The binder covered a surface of ferrous iron transport protein A, from a Chloroflexaceae bacterium, that ran from a proline-rich loop near the N-terminus across two short helical segments to neighbouring strands. Nonpolar side chains lay there alongside acidic and basic ones. The binder was a nanobody, numbered sequentially along its chain, as was the target. All structures and changes in binding were computed, and none was measured.

Target sequence: MSDTPQPAPSSPLIPLSLIACGQWVRVRDVTADAKSSHRLQDLGIVRGARLRMVQDDGRLLLVAVGDTRIGLARGLAQRVRVQIEEECAA

Starting nanobody: QVQLVETGGGLVQAGGSLRLSCATSGFTSSIPLMGWYRQAPGKERELVASIANNGKIYYADSVKGRFTISRDNAKNTISLEMNSLKPDDTAVYYCNIQDIRRPGRTNWGQGTQVTVSS

Predicted starting complex, target first:
Amino acid sequence: MSDTPQPAPSSPLIPLSLIACGQWVRVRDVTADAKSSHRLQDLGIVRGARLRMVQDDGRLLLVAVGDTRIGLARGLAQRVRVQIEEECAA
Amino acid sequence: QVQLVETGGGLVQAGGSLRLSCATSGFTSSIPLMGWYRQAPGKERELVASIANNGKIYYADSVKGRFTISRDNAKNTISLEMNSLKPDDTAVYYCNIQDIRRPGRTNWGQGTQVTVSS
């Protein structure tokens, strides 16, 4: 199903692999093939999901999805496009 | 006042090379995210390459292996070395900087035209 939204946001989307630790983000698009998209969907990483970047050890990105922490390979994370949300680092 | 100035665009034949530069001034963020975007006529502006303050880099699949982004930390200047240029790379290239702690705040340059003739 097409997810070509009407207006483009004023801030450009950022690959999840570039997000700093502690940042809250909202998933806006997943630019991956069907196999990778299915894997992300199984992990709850879908358009509209809210994530927190917990840790990046250079090999895996650890993100929080709700109460769950999920490790993503960097190559998979870069297929997830996000916007930073206004959330205190609390 | 944040200013972004792109330079280095031009007309080049397919297979040629160009080097774009983006000088920034007035930006006060301690953790900037800097990048190059391009927009061809009738298309949406797309991310080409980006570099985070910690040195992590992203390339779009269409340019990977051909383009190299680099940053001069002393001057907050980023460059995009573009090799093996194709007509499909023709676009206005924009430099962008974002304050990663202040979402929704972003700054764009006026762009520099890159035209690749076949």

Each candidate was compared with the parent sequence, meaning the best design up to that point.

## Candidate 1

In p.Pro103Leu + p.Thr106Ala, both edits fell in CDR3, where Pro103 had rested on target Ile84, Glu85 and Glu86, and Thr106 on target Ser11 and Pro12. Predicted binding deteriorated versus the parent sequence. No reliable binding position emerged, so the cause remained unclear.

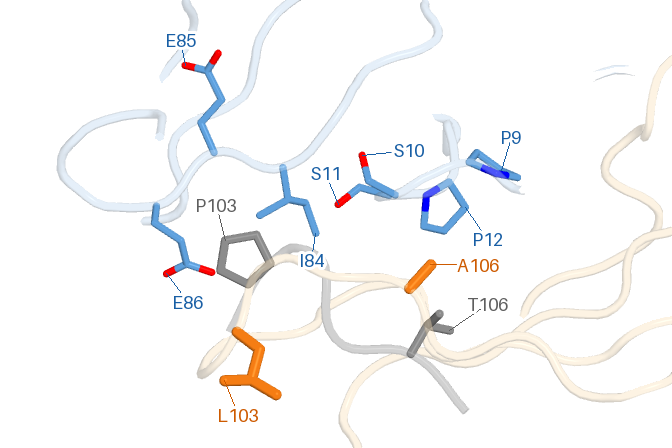
The edits p.Pro103Leu + p.Thr106Ala near target Ser11, Pro12 and Ile84 to Glu86, with old side chains gray, new ones orange and target residues blue. The close-ups each come from a single predicted structure, whose polar contacts are dashed; some don't hold up in repeat predictions, and the text doesn't count them.

## Candidate 2

The edits p.Tyr58Asn + p.Ile100Phe replaced a CDR2 tyrosine that lay against target Pro15, Leu18 and Gln78 and hydrogen-bonded to target Arg81, and a CDR3 isoleucine touching target Ile84. Under this variant, interaction was predicted to be disfavoured. Its placement was uncertain; losing the broad aromatic ring was one plausible cause.

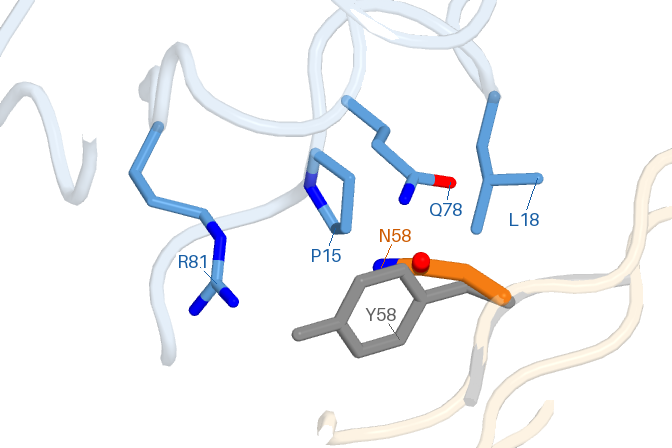
The edit p.Tyr58Asn, overlaid on the earlier pose, near target Pro15, Leu18, Gln78 and Arg81.

## Candidate 3

In p.Ala52Asn + p.Lys56Arg, CDR2 lost an alanine that grazed target Leu18 and a lysine that formed a salt bridge with target Asp56, close to the like-charged target Arg74. Against the parent sequence, the pair likely won on predicted binding, and both edits were carried forward. Asn52 hydrogen-bonded to the backbone of target Leu18, while Arg56 kept the salt bridge and settled against target Arg74. Flat guanidinium groups can stack despite their shared charge, so either edit could have helped.

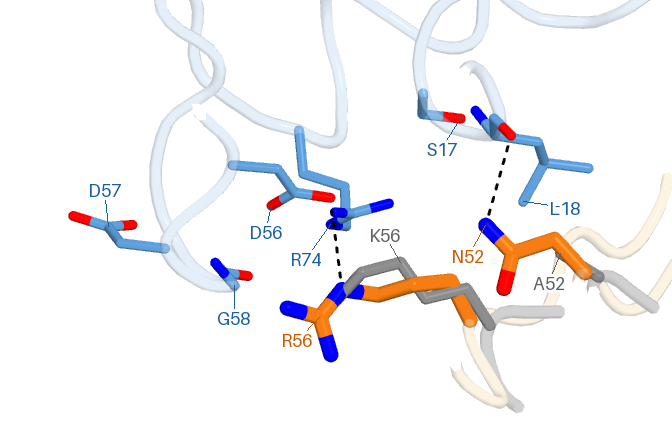
The edits p.Ala52Asn + p.Lys56Arg near target Leu18, Asp56 and Arg74.

## Candidate 4

The edits p.Gln98Lys + p.Ile100Leu altered CDR3, where Gln98 had contacted target Pro12 and Ile14, and Ile100 target Gln23 and Ile84. The pair amounted to a large downgrade in predicted binding. The complex could not be modelled with confidence, though lysine's charge may have suited that nonpolar patch poorly.

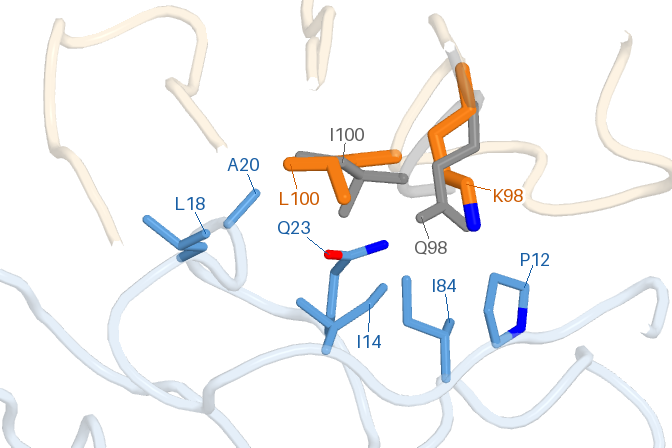
The edits p.Gln98Lys + p.Ile100Leu near target Pro12, Ile14, Gln23 and Ile84.

## Candidate 5

In p.Leu33Ile + p.Ser50Arg, the CDR1 leucine had sat on target Ile14 and Leu18, and the CDR2 serine had just reached target Leu18. Relative to the parent sequence, the pair seemed to strongly disfavor modelled complex formation. No dependable pose was found. Altered branching or a bulky charge beside these hydrophobic residues could have been responsible.

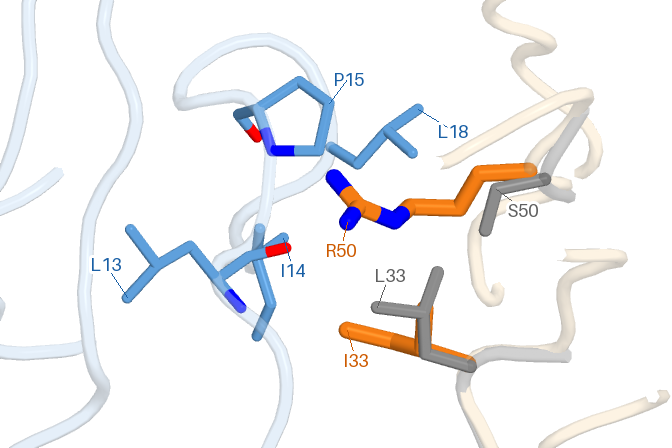
The edits p.Leu33Ile + p.Ser50Arg, overlaid on the earlier pose, near target Ile14, Pro15 and Leu18.

## Candidate 6

The edits p.Arg56His + p.Asp99Met removed the arginine that paired with target Asp56 and leaned on target Arg74, and a CDR3 aspartate without a lasting contact. Following them, the complex was predicted to be less stable. His56 touched both target residues and hydrogen-bonded to Arg74, while Met99 only brushed target Gln23. The salt bridge was gone, probably at a cost, since histidine is mostly uncharged.

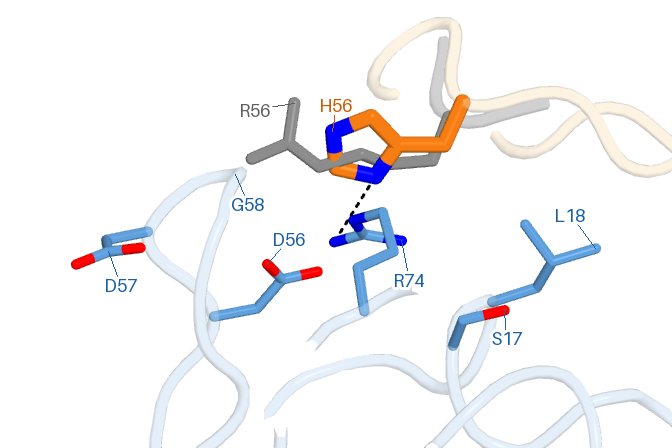
The edit p.Arg56His near target Asp56 and Arg74.

## Candidate 7

In p.Leu33Met + p.Arg101Leu, the leucine on target Ile14 and Leu18 was exchanged along with a CDR3 arginine that skimmed target Ala20, Cys21 and Gln23. Predicted binding deteriorated sharply. With no trustworthy pose, the contacts offered no explanation.

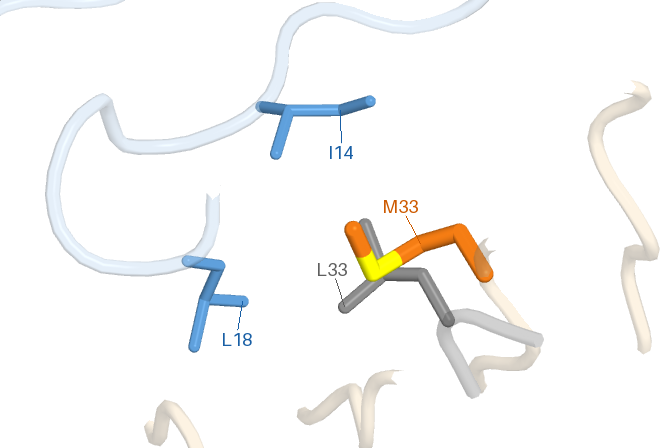
The edit p.Leu33Met near target Ile14 and Leu18.

## Candidate 8

The edits p.Leu33Tyr + p.Arg101Tyr put aromatic rings in place of the same leucine, on target Ile14 and Leu18, and the same lightly engaged arginine. Under this variant, the computed interaction was disfavoured. Tyr33 kept those contacts, added target Ile19, Gln23 and Ile84, and hydrogen-bonded to Gln23 and the target Ala20 backbone. Tyr101 barely reached target Glu86. Other binder residues gained contacts at target Pro12 and Leu13, while Thr106 left target Ser11. This broader interface did not explain the decline.

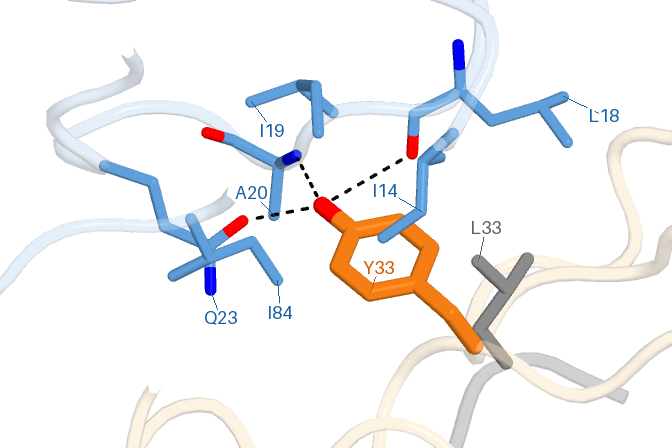
The edit p.Leu33Tyr near target Ile14, Leu18, Ala20 and Gln23.

## Candidate 9

In p.Leu33Ala + p.Arg56Lys, the side chain on target Ile14 and Leu18 was shortened, and the partner of target Asp56 reverted to lysine. Against the parent sequence, the pair likely lost on predicted binding, by a wide margin. Its position on the target was unresolved. Lysine had formed the salt bridge in the starting design, making lost hydrophobic packing the likelier cause.

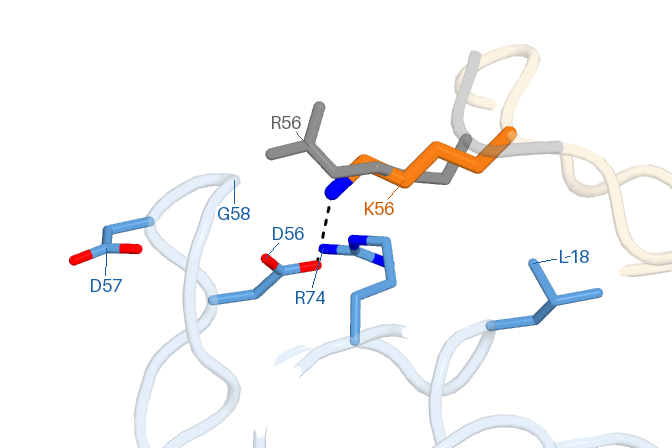
The edit p.Arg56Lys near target Asp56 and Arg74.

## Candidate 10

The edits p.Arg56Asp + p.Tyr58His reversed the charge facing target Asp56 and replaced the tyrosine spanning target Pro15, Leu18, Gln78 and Arg81. Together they were a predicted downgrade to binding. The binder's new aspartate faced target Asp56, presumably with repulsion. His58 preserved the packing but not the hydrogen bond to target Arg81, so both edits may have contributed.

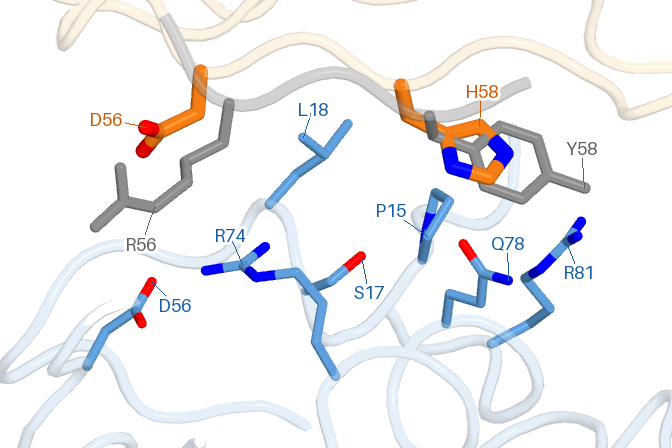
The edits p.Arg56Asp + p.Tyr58His near target Leu18, Asp56, Gln78 and Arg81.

## Candidate 11

In p.Pro103Ala + p.Gly104Ser, the proline had contacted target Ile84 to Glu86, and the glycine had grazed target Ser11. The pair seemed to disfavor modelled complex formation. Ala103 made only faint contact with target Ile84 and Glu86, and the Ser104 backbone hydrogen-bonded to target Ser11. Glycine permits backbone angles that are costly for serine, so the loop may have been strained.

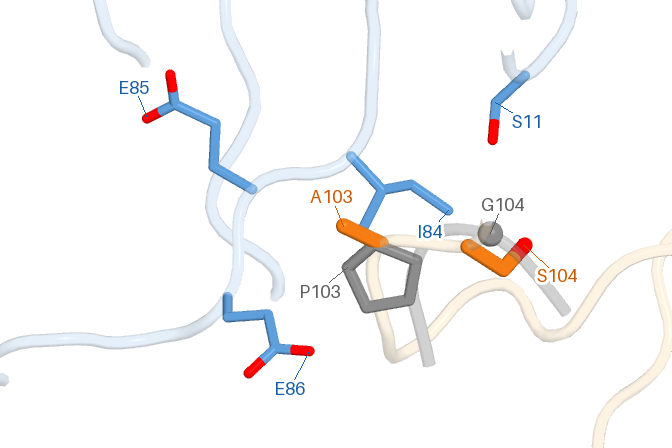
The edits p.Pro103Ala + p.Gly104Ser near target Ser11, Ile84 and Glu86.

## Candidate 12

The edits p.Leu33Val + p.Ile100Phe shrank the side chain on target Ile14 and Leu18 and enlarged the one on target Gln23 and Ile84. Following them, the computed complex was less stable. Phe100 additionally reached target Ala20, and contacts shifted around target Ser11 to Leu13, but Val33 scarcely met Ile14 and Leu18. Gains elsewhere apparently did not repay that loosened packing.

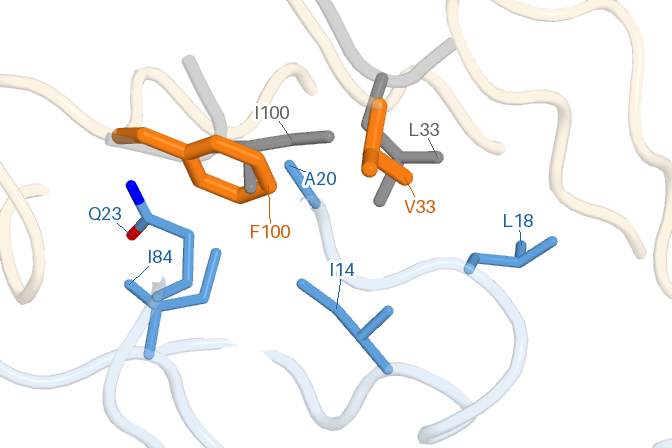
The edits p.Leu33Val + p.Ile100Phe near target Ile14, Leu18, Ala20 and Ile84.

## Candidate 13

In p.Asn52Met + p.Tyr58Phe, the original residues had hydrogen-bonded to the target Leu18 backbone and to target Arg81, respectively. Predicted binding deteriorated greatly versus the parent sequence. No convincing pose was obtained. Neither new side chain could donate or accept a strong hydrogen bond, which suggested that at least one of those bonds mattered.

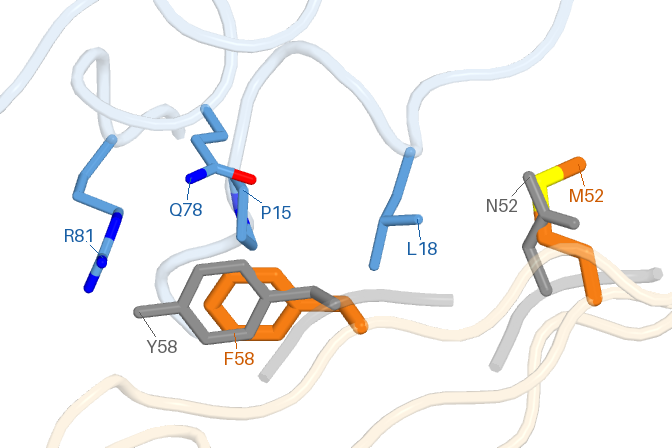
The edits p.Asn52Met + p.Tyr58Phe near target Leu18 and Arg81.

## Candidate 14

The edits p.Ser50Phe + p.Ile100Val replaced a serine at the edge of target Leu18 and the isoleucine on target Gln23 and Ile84. Under this variant, interaction was predicted to be disfavoured. Phe50 took over target Ile14 and Leu18 from binder Leu33, Val100 no longer reached target Ile84, and Thr106 left target Ser11. The ring appeared to displace existing packing instead of adding to it.

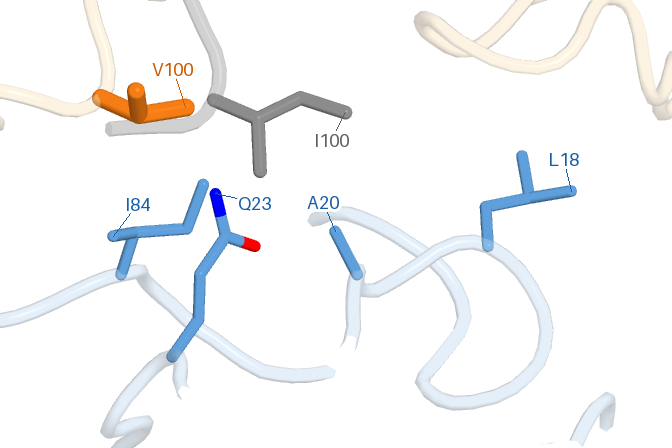
The edit p.Ile100Val near target Gln23 and Ile84.

## Candidate 15

In p.Ile100Leu + p.Pro103Ala, the isoleucine had lain on target Gln23 and Ile84, and the proline on target Ile84 to Glu86. Against the parent sequence, the pair likely won on predicted binding and was carried forward. Leu100 retained target Ile84 and made a backbone hydrogen bond to target Gln23, while Ala103 rested on target Ile84 and Glu86. The loop may have seated more comfortably. Both edits had appeared in poorer candidates, which cast suspicion on their earlier companions, p.Gln98Lys and p.Gly104Ser.

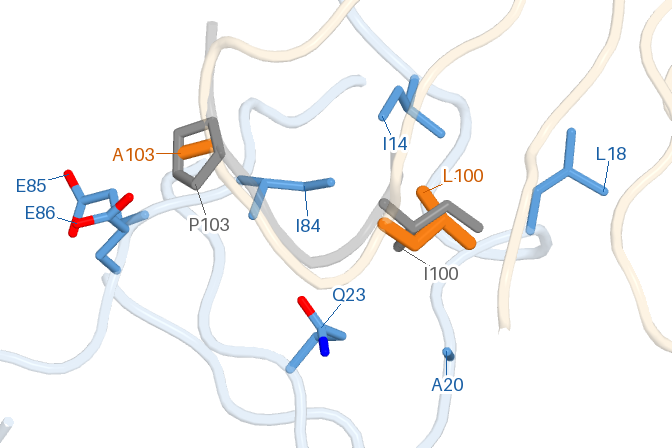
The edits p.Ile100Leu + p.Pro103Ala near target Gln23, Ile84 and Glu86.

## Candidate 16

The edits p.Tyr58Met + p.Ala103Asp replaced the tyrosine on target Pro15, Leu18, Gln78 and Arg81, and the alanine on target Ile84 and Glu86. They represented a major downgrade in expected binding. Met58 lost all contact with target Arg81, and Asp103 brought a negative charge close to target Glu86. A missing hydrogen bond and new repulsion probably combined.

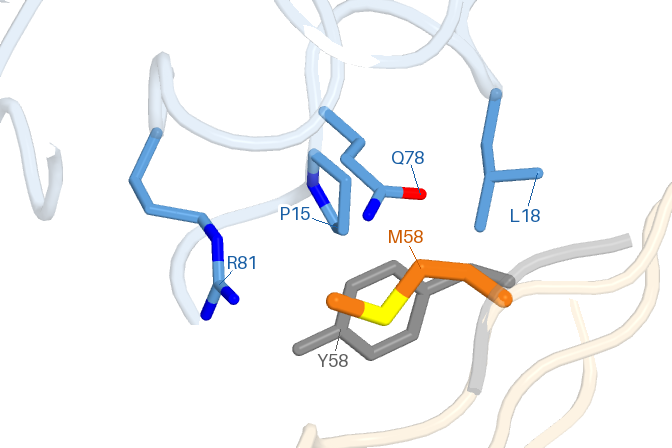
The edit p.Tyr58Met near target Pro15, Leu18, Gln78 and Arg81.

## Candidate 17

In p.Ile31Ala + p.Thr106Asn, the CDR1 isoleucine had brushed target Ala20 and Gln23, and the threonine had touched target Pro12. Relative to the parent sequence, the pair seemed to favor modelled complex formation, and both edits were kept. Ala31 made no persistent contact, whereas Asn106 hydrogen-bonded to target Ser11. That bond was the visible gain, although trimming position 31 may also have helped.

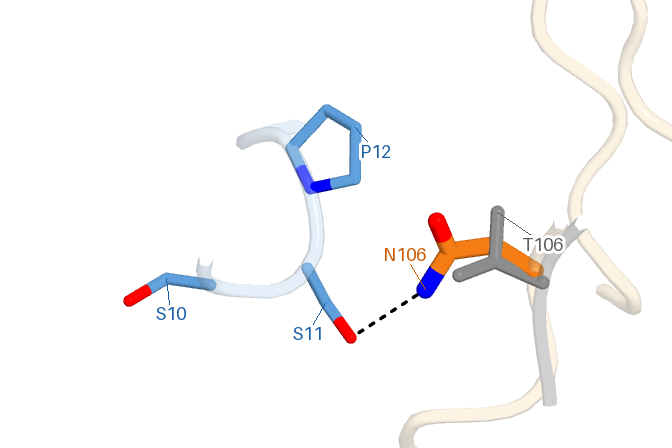
The edit p.Thr106Asn near target Ser10, Ser11 and Pro12.

## Candidate 18

The edits p.Gln98Arg + p.Arg105Gly replaced a glutamine that touched target Pro12 and Ile14 and hydrogen-bonded to the Pro12 backbone, and a CDR3 arginine with no regular partner. Following them, the complex was predicted to be about equally stable, and the parent sequence was retained. Arg98 kept only target Ile14, Gly105 stayed unengaged, and Ala103 lost target Ile84. The contacts did not show why these losses were tolerated.

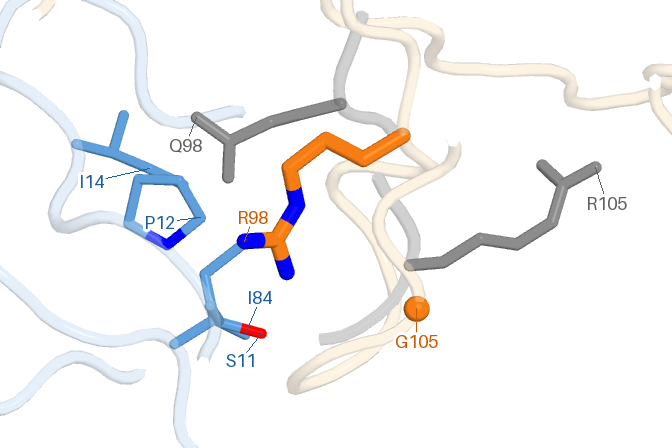
The edits p.Gln98Arg + p.Arg105Gly near target Pro12, Ile14 and Ile84.

## Candidate 19

In p.Gly104Ser + p.Arg105Gly, the glycine that grazed target Ser11 was exchanged along with the unengaged arginine. Predicted binding deteriorated versus the parent sequence. Ser104 just reached target Glu86, Gly105 found no steady partner, and Ala103 again lost target Ile84. Because p.Arg105Gly had been tolerated in candidate 18, this second decline with Ser104 suggested that the loop preferred glycine there.

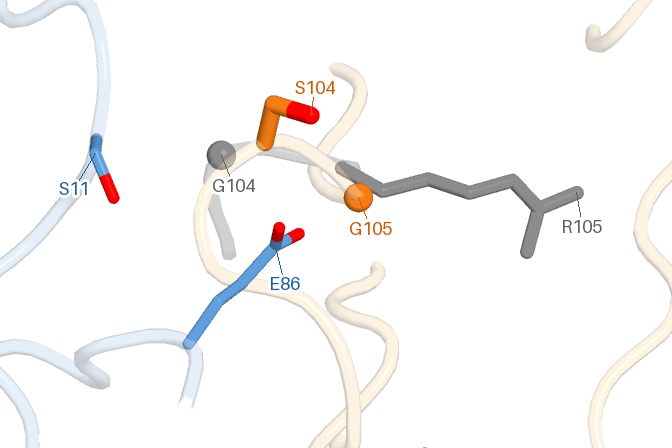
The edits p.Gly104Ser + p.Arg105Gly near target Ser11 and Glu86.

## The final design and the target's preferences

Candidate 17 was the best overall, with a confidently modelled interface and far better predicted binding than the start. It carried p.Ile31Ala + p.Ala52Asn + p.Lys56Arg + p.Ile100Leu + p.Pro103Ala + p.Thr106Asn.

Final nanobody: QVQLVETGGGLVQAGGSLRLSCATSGFTSSAPLMGWYRQAPGKERELVASINNNGRIYYADSVKGRFTISRDNAKNTISLEMNSLKPDDTAVYYCNIQDLRRAGRNNWGQGTQVTVSS

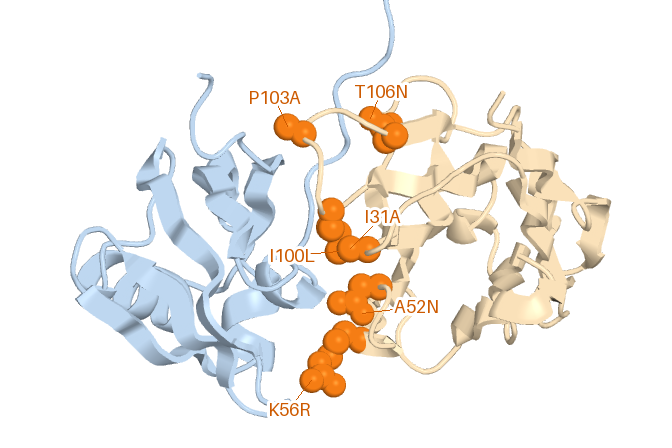
The whole final complex, with the target pale blue, the binder pale orange and side chains differing from the start as orange spheres.

Because edits came in pairs, preferences at single positions remained inferences. The predictions favored a nonpolar centre, with binder Leu33 on target Ile14 and Leu18, and binder Tyr58 covering target Pro15 and Leu18 while its hydroxyl reached target Arg81. Every candidate that replaced either residue fared worse. The unedited framework added Tyr37 and Trp108 on target Pro12, and Leu47 on target Pro15.

Around that centre, they favored complementary charges, with binder Arg56 at target Asp56 and binder Asp61 at target Arg79, and amides at binder positions 52 and 106 for the target Leu18 backbone and Ser11. In CDR3, they favored Leu100 and a small, uncharged Ala103 against target Ile84, followed by Gly104. They weighed against bulk at binder position 50, lysine at 98 (although arginine was tolerated), and acidic side chains facing target Asp56 or Glu86.